# Mutating a minibinder against DinB

The target was the damage-inducible protein DinB from Hymenobacter.

Target sequence: MHTSSLQQNILAELDHELAVTRKVLARVPEDQFQYQPHPKSMKLGQLASHIVNLLAFKQLFVDKDERDFLDTNAPKPGPSPTTSAELLARFDQYSASLRQALQASDDEKLTQPFQLRRGEQVLMNRPKGAALRIMGLNHSIHHRGQLTVYLRLLDIPVPGVYGPSADETGSF

Starting binder sequence: SELDELLDEAQEVAKKLEGGEDEIEVAMSLAIIFNQAVNVLDDAEEVYEKFKEALPSLDPAEFNIIYFLYLFQ

Here is the predicted structure of the unmutated complex.
């Protein structure tokens, strides 16, 4: 009989997607961080940092039951990475923390609700596992897709993601 | 400057709260301007502080929503 838990399935998916995302981030050159394909688009460095910062917010869905916007003790923005090495180091740090939090969870925890609130007003109410996959994982895949277009526009070889690119073979 | 124009636009959007506009809808509109300002300055912390200076009467919860929407854009 084949069985798998919700936690095991999300963890396996996350491990694959984090490895692929790291490959794409490793191609981002720091001397091009200011590249901007359109005035209404993020700069390359901003987009790469955004992908990394989303890992910290994915962990929020696992570790917390809510985010209340009336809470004035919310974390402040920290400085953005200014080098490729710093970008990757933060990715590795946040990836390890998220993976550890997910490993320490279980199906019962992941079926519990996560709420976005403004005091008594509920803005979003989803199971933690669903919020992690829908708002976190799919969101980072969206931005990774954008990032590969930035790389192509800069004539940087694009890693294969799922299947091969025009430059390289991918993973699965 | 381009930043000054964005801050003026933010002040006009924030005035809609005086007209009874929904706080979440106003926060969403301000988040668009915030994102544009970050594209100009390439420094979200500096933009955050300039928004606080330009919008002194805005509820702290609104700033929490704006920054959250920036991080989840």

All structures and outcomes here are computed predictions, unverified by experiment.

## Design 1

The starting binder, our first working design, received P to Y at position 60, Y to M at 67 and Y to T at 70. Predicted binding strongly favored the working design. In helix 4, Y67 had rested against target P77, while P60 and Y70 only grazed the target. The variant could not be placed reliably, so no single mutation could be blamed.

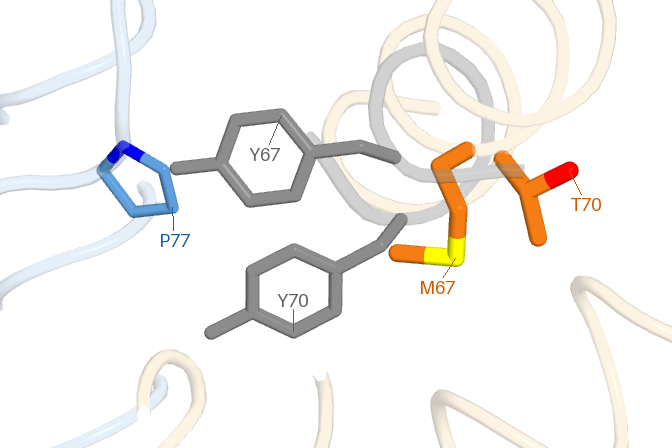
Y to M at 67 and Y to T at 70, overlaid on the earlier pose near target P77, with old side chains gray, new ones orange and target residues blue. These views use one predicted model apiece and draw its polar contacts as dashes; the text counts only contacts that most of the models share.

## Design 2

The variant with I to K at position 24, Y to F at 67 and Q to N at 73 was predicted to perform far worse than the working design. The original side chains had met target L123, P77 and M42, respectively. No dependable pose showed what their replacements did.

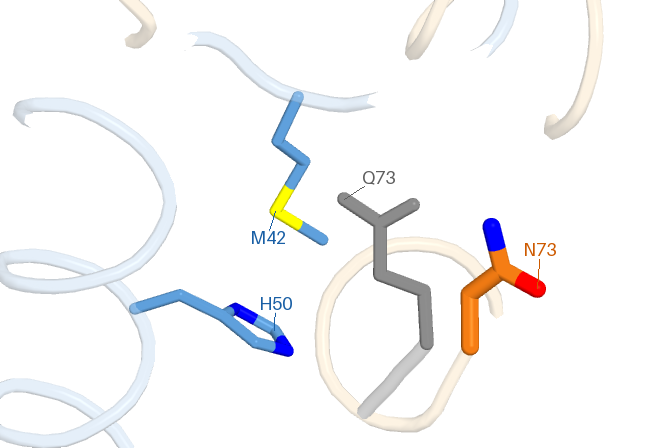
Q to N at 73, with target M42 and H50.

## Design 3

With Q to H at position 73 alone, predicted affinity fell. This terminal residue still leaned on target M42, and its backbone kept a hydrogen bond to target H143 but lost those to H50 and H139. The ring may have suited this spot less well than a flexible side chain.

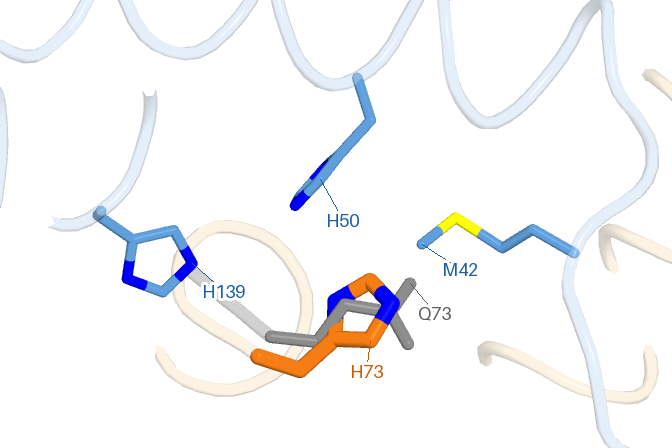
Q to H at 73, with target M42, H50 and H139.

## Design 4

The binder with I to Q at position 24, N to F at 39 and F to M at 68 was a much weaker predicted hit, with no trustworthy pose. N39 had hydrogen-bonded to the backbone of target S41, which a phenylalanine side chain cannot do, and F68 had lain against target F69 and L116. Either change could have contributed.

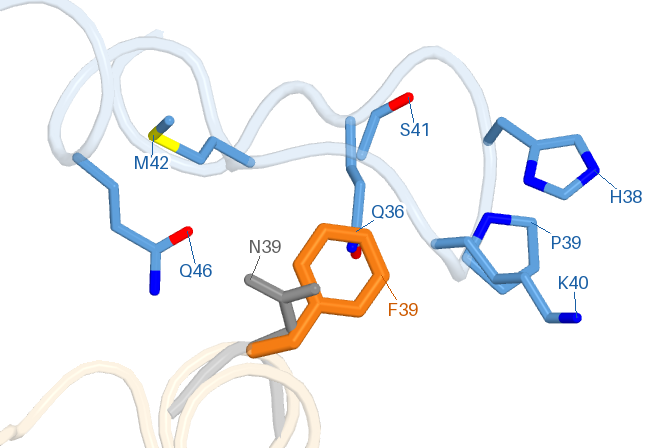
N to F at 39, overlaid on the earlier pose near target K40, S41 and Q46.

## Design 5

For D to G at position 42, computed affinity increased, and this became the working design. The loop aspartate had hydrogen-bonded to target Q34 and Q46, whereas glycine only brushed K43 and Q46. Elsewhere, binder E23 and I24 settled against target R118, and binder Q73 lost its bond to target H50. Glycine's backbone freedom may have let the helices seat better.

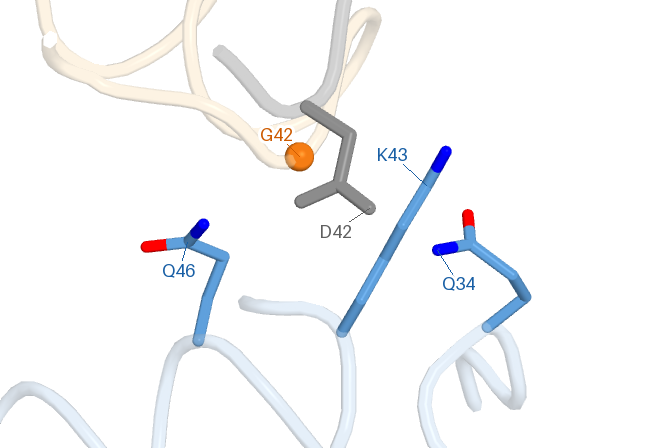
D to G at 42, with target Q34, K43 and Q46.

## Design 6

E to Q at position 45 tied with the working design in predicted binding and was not kept. Both side chains reached from helix 3 along target P77, G78 and P79, suggesting that this loop contact did not need the charge.

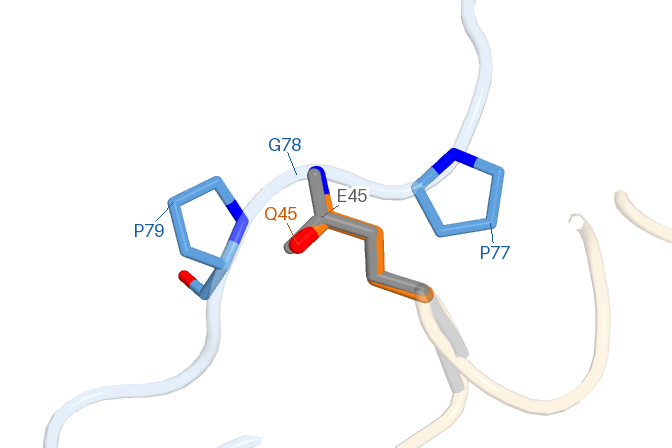
E to Q at 45, with target P77, G78 and P79.

## Design 7

The variant with A to Q at position 44 was predicted to perform far worse. Alanine had hardly reached target P77. Glutamine pressed against it and made hydrogen bonds with target N53, G78 and S80. Meanwhile, binder N39 traded its bonds to target Q36 and K40 for one to S41. The local gains may have come with an unfavorable shift elsewhere.

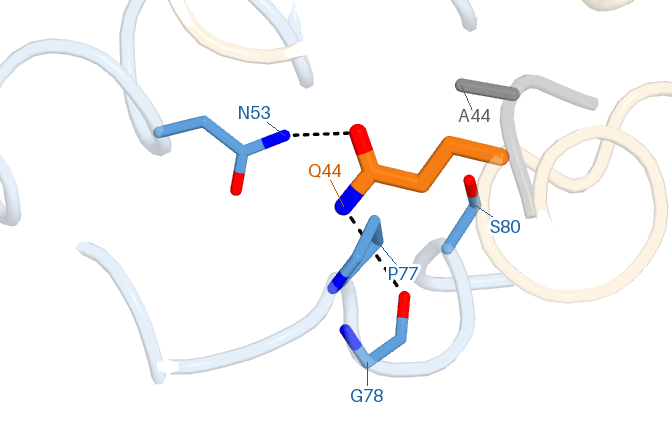
A to Q at 44, with target N53, P77, G78 and S80.

## Design 8

With A to Q at position 44, L to Q at 71 and Q to M at 73, predicted affinity held steady, and the working design stayed. Q44 met target P77, this time without hydrogen bonds, and Q71 preserved leucine's contact with target F57. M73 gave up the backbone bonds to target H139 and H143. These contacts did not clearly explain why Q44 was now tolerated.

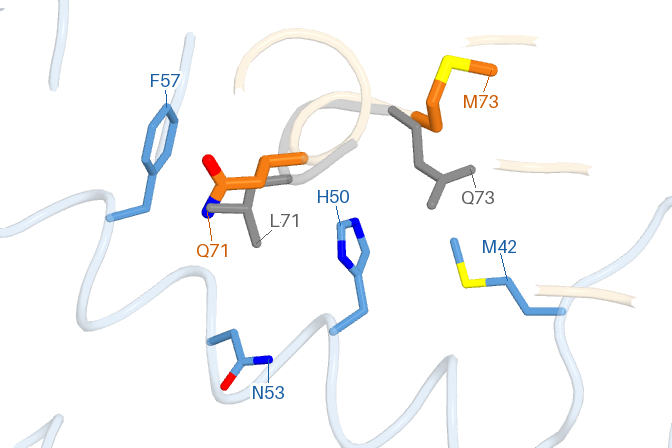
Q to M at 73 and L to Q at 71, with target M42, H50, N53 and F57.

## Design 9

The binder with A to R at position 44, E to G at 45 and Q to R at 73 was a far weaker predicted hit. Its placement was uncertain. Glycine removed the side chain that had followed target P77 to P79 and may have loosened helix 3, while the arginines added bulk and charge.

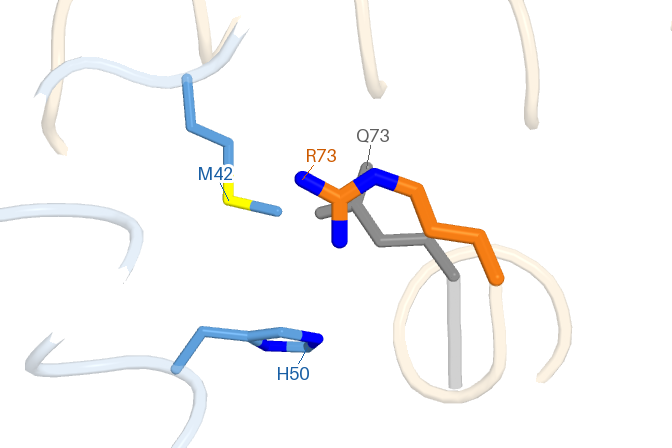
Q to R at 73, with target M42 and H50.

## Design 10

For Y to F at position 67, computed affinity matched the working design, which kept its tyrosine. Either ring lay against target P75, K76 and P77, so the hydroxyl appeared dispensable.

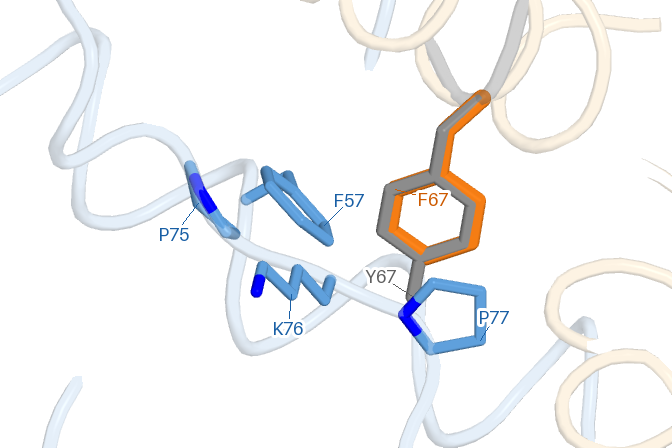
Y to F at 67, with target F57, P75, K76 and P77.

## Design 11

E to K at position 45, Y to M at 67 and F to M at 68 left a large predicted advantage with the working design. No reliable pose emerged. Y67 had covered target P75 to P77, and F68 had met target F69, L116 and M135. Losing both rings was a plausible cause, as was the charge reversal.

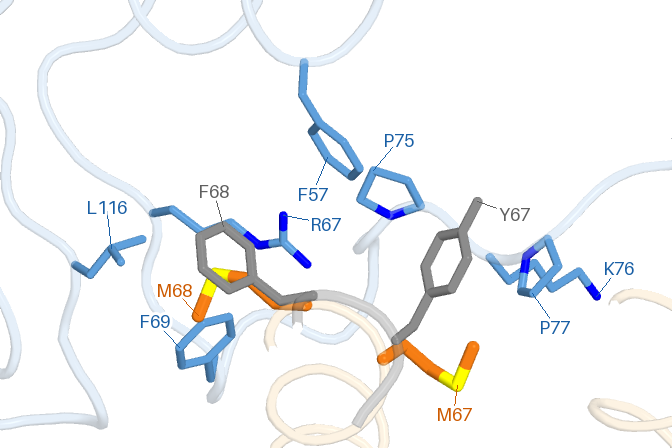
F to M at 68 and Y to M at 67, overlaid on the earlier pose near target F69, P77 and L116.

## Design 12

The variant with V to Q at position 38, A to E at 44 and F to M at 72 was predicted to perform worse. Q38 retained valine's contact with target Q46, and E44 only skimmed the surface. M72 kept target F57 and M135 but lost phenylalanine's reach to L54, F61 and H139. The cost could not be assigned to one mutation.

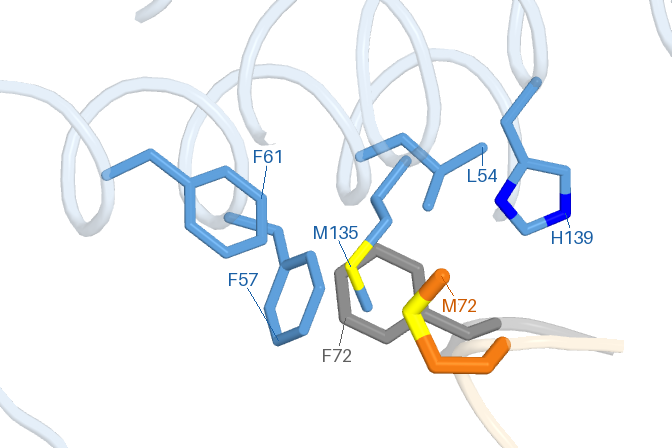
F to M at 72, with target L54, F57, F61, M135 and H139.

## Design 13

With E to W at position 45, I to F at 65 and F to N at 72, predicted affinity fell sharply. W45 lost target P77, although F65 added target R118 and L123 to its contact with F69. N72 scarcely reached the largely hydrophobic patch that phenylalanine had occupied, and a short polar side chain was probably a poor match there.

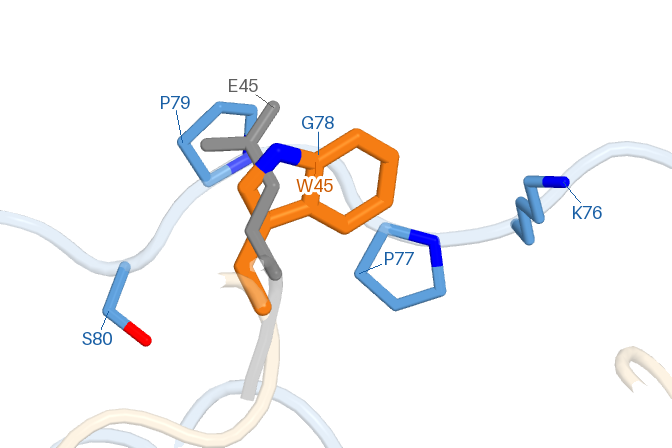
E to W at 45, with target K76 through S80.

## Design 14

The binder with V to A at position 40 was a comparable predicted hit and was not retained. This helix 2 residue bonded to target K43 through its backbone, which alanine could also do.

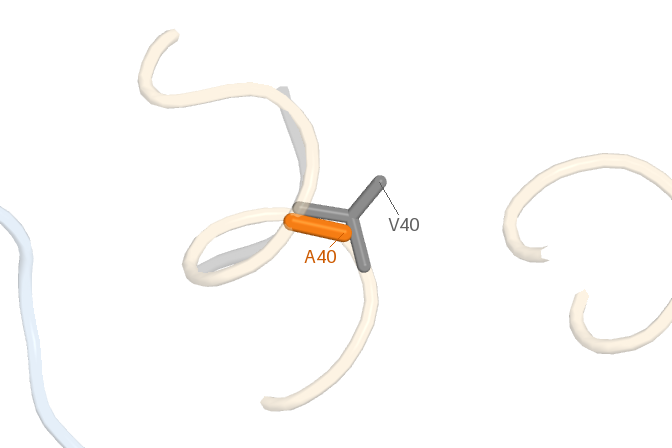
V to A at 40, with no target residue near enough to draw.

## Design 15

For E to Q at position 45, L to Q at 71 and F to I at 72, computed affinity increased, and all three entered the working design. Q45 preserved the loop contacts. Q71 stayed against target F57 and added a hydrogen bond to R67. I72 covered less than phenylalanine but kept target F57, and binder Q73 regained its backbone bond to target H50. The added bonds may have helped, though no mutation earned separate credit.

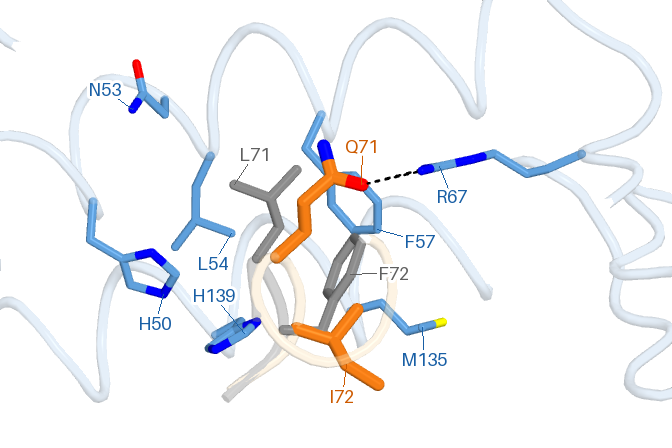
F to I at 72 and L to Q at 71, with target H50, F57, R67 and H139.

## Design 16

Q to R at position 11, I to Q at 24 and I to M at 72 gave the variant the predicted advantage, and all were kept. Position 11, in helix 1, had no persistent target contact before or after, and Q24 gave up isoleucine's contact with target L123. M72 reached target M135 as well as F57, a plausible but unisolated source of the gain.

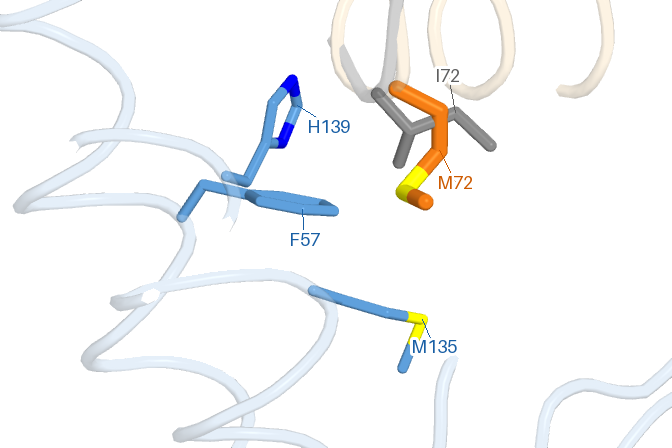
I to M at 72, with target F57, M135 and H139.

## What this target wants

Design 16 was the best overall, predicted to bind far better than the start. It carried R11, Q24, G42, Q45, Q71 and M72.

Final binder sequence: SELDELLDEAREVAKKLEGGEDEQEVAMSLAIIFNQAVNVLGDAQEVYEKFKEALPSLDPAEFNIIYFLYQMQ

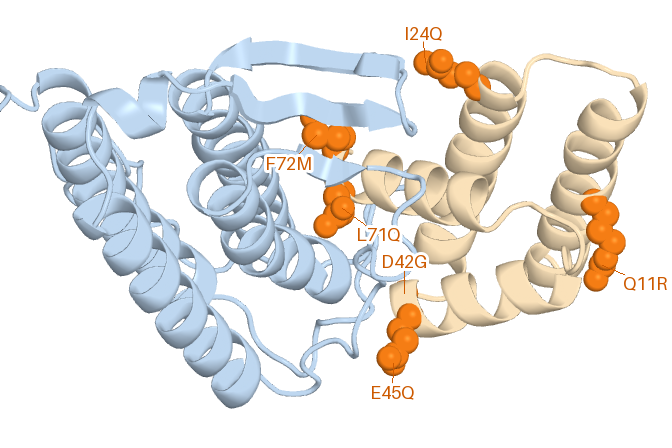
The final complex, with the target pale blue, the binder pale orange and side chains that differ from the start as orange spheres.

Binder helix 4 carried much of the interface. The predictions favored an aromatic ring at 67 against target P75 to P77, and retained N64, I65 and F68 around target F69. Glutamine at 71 could both cover target F57 and bond to R67. Position 72 appeared to need a hydrophobic side chain, with F, I or M serving depending on the accompanying mutations. At 73, glutamine was preferred to histidine, and its backbone engaged target H50, H139 and H143.

Elsewhere on the binder, the predictions favored glycine at 42, accepted E or Q at 45, and retained N39 with its hydrogen bonds. They argued against glutamine at 44 on its own, despite its extra contacts. Less certainly, since these mutations came in groups, they discouraged a bulky residue at 39, methionine in place of the rings at 67 and 68, and a short polar residue at 72.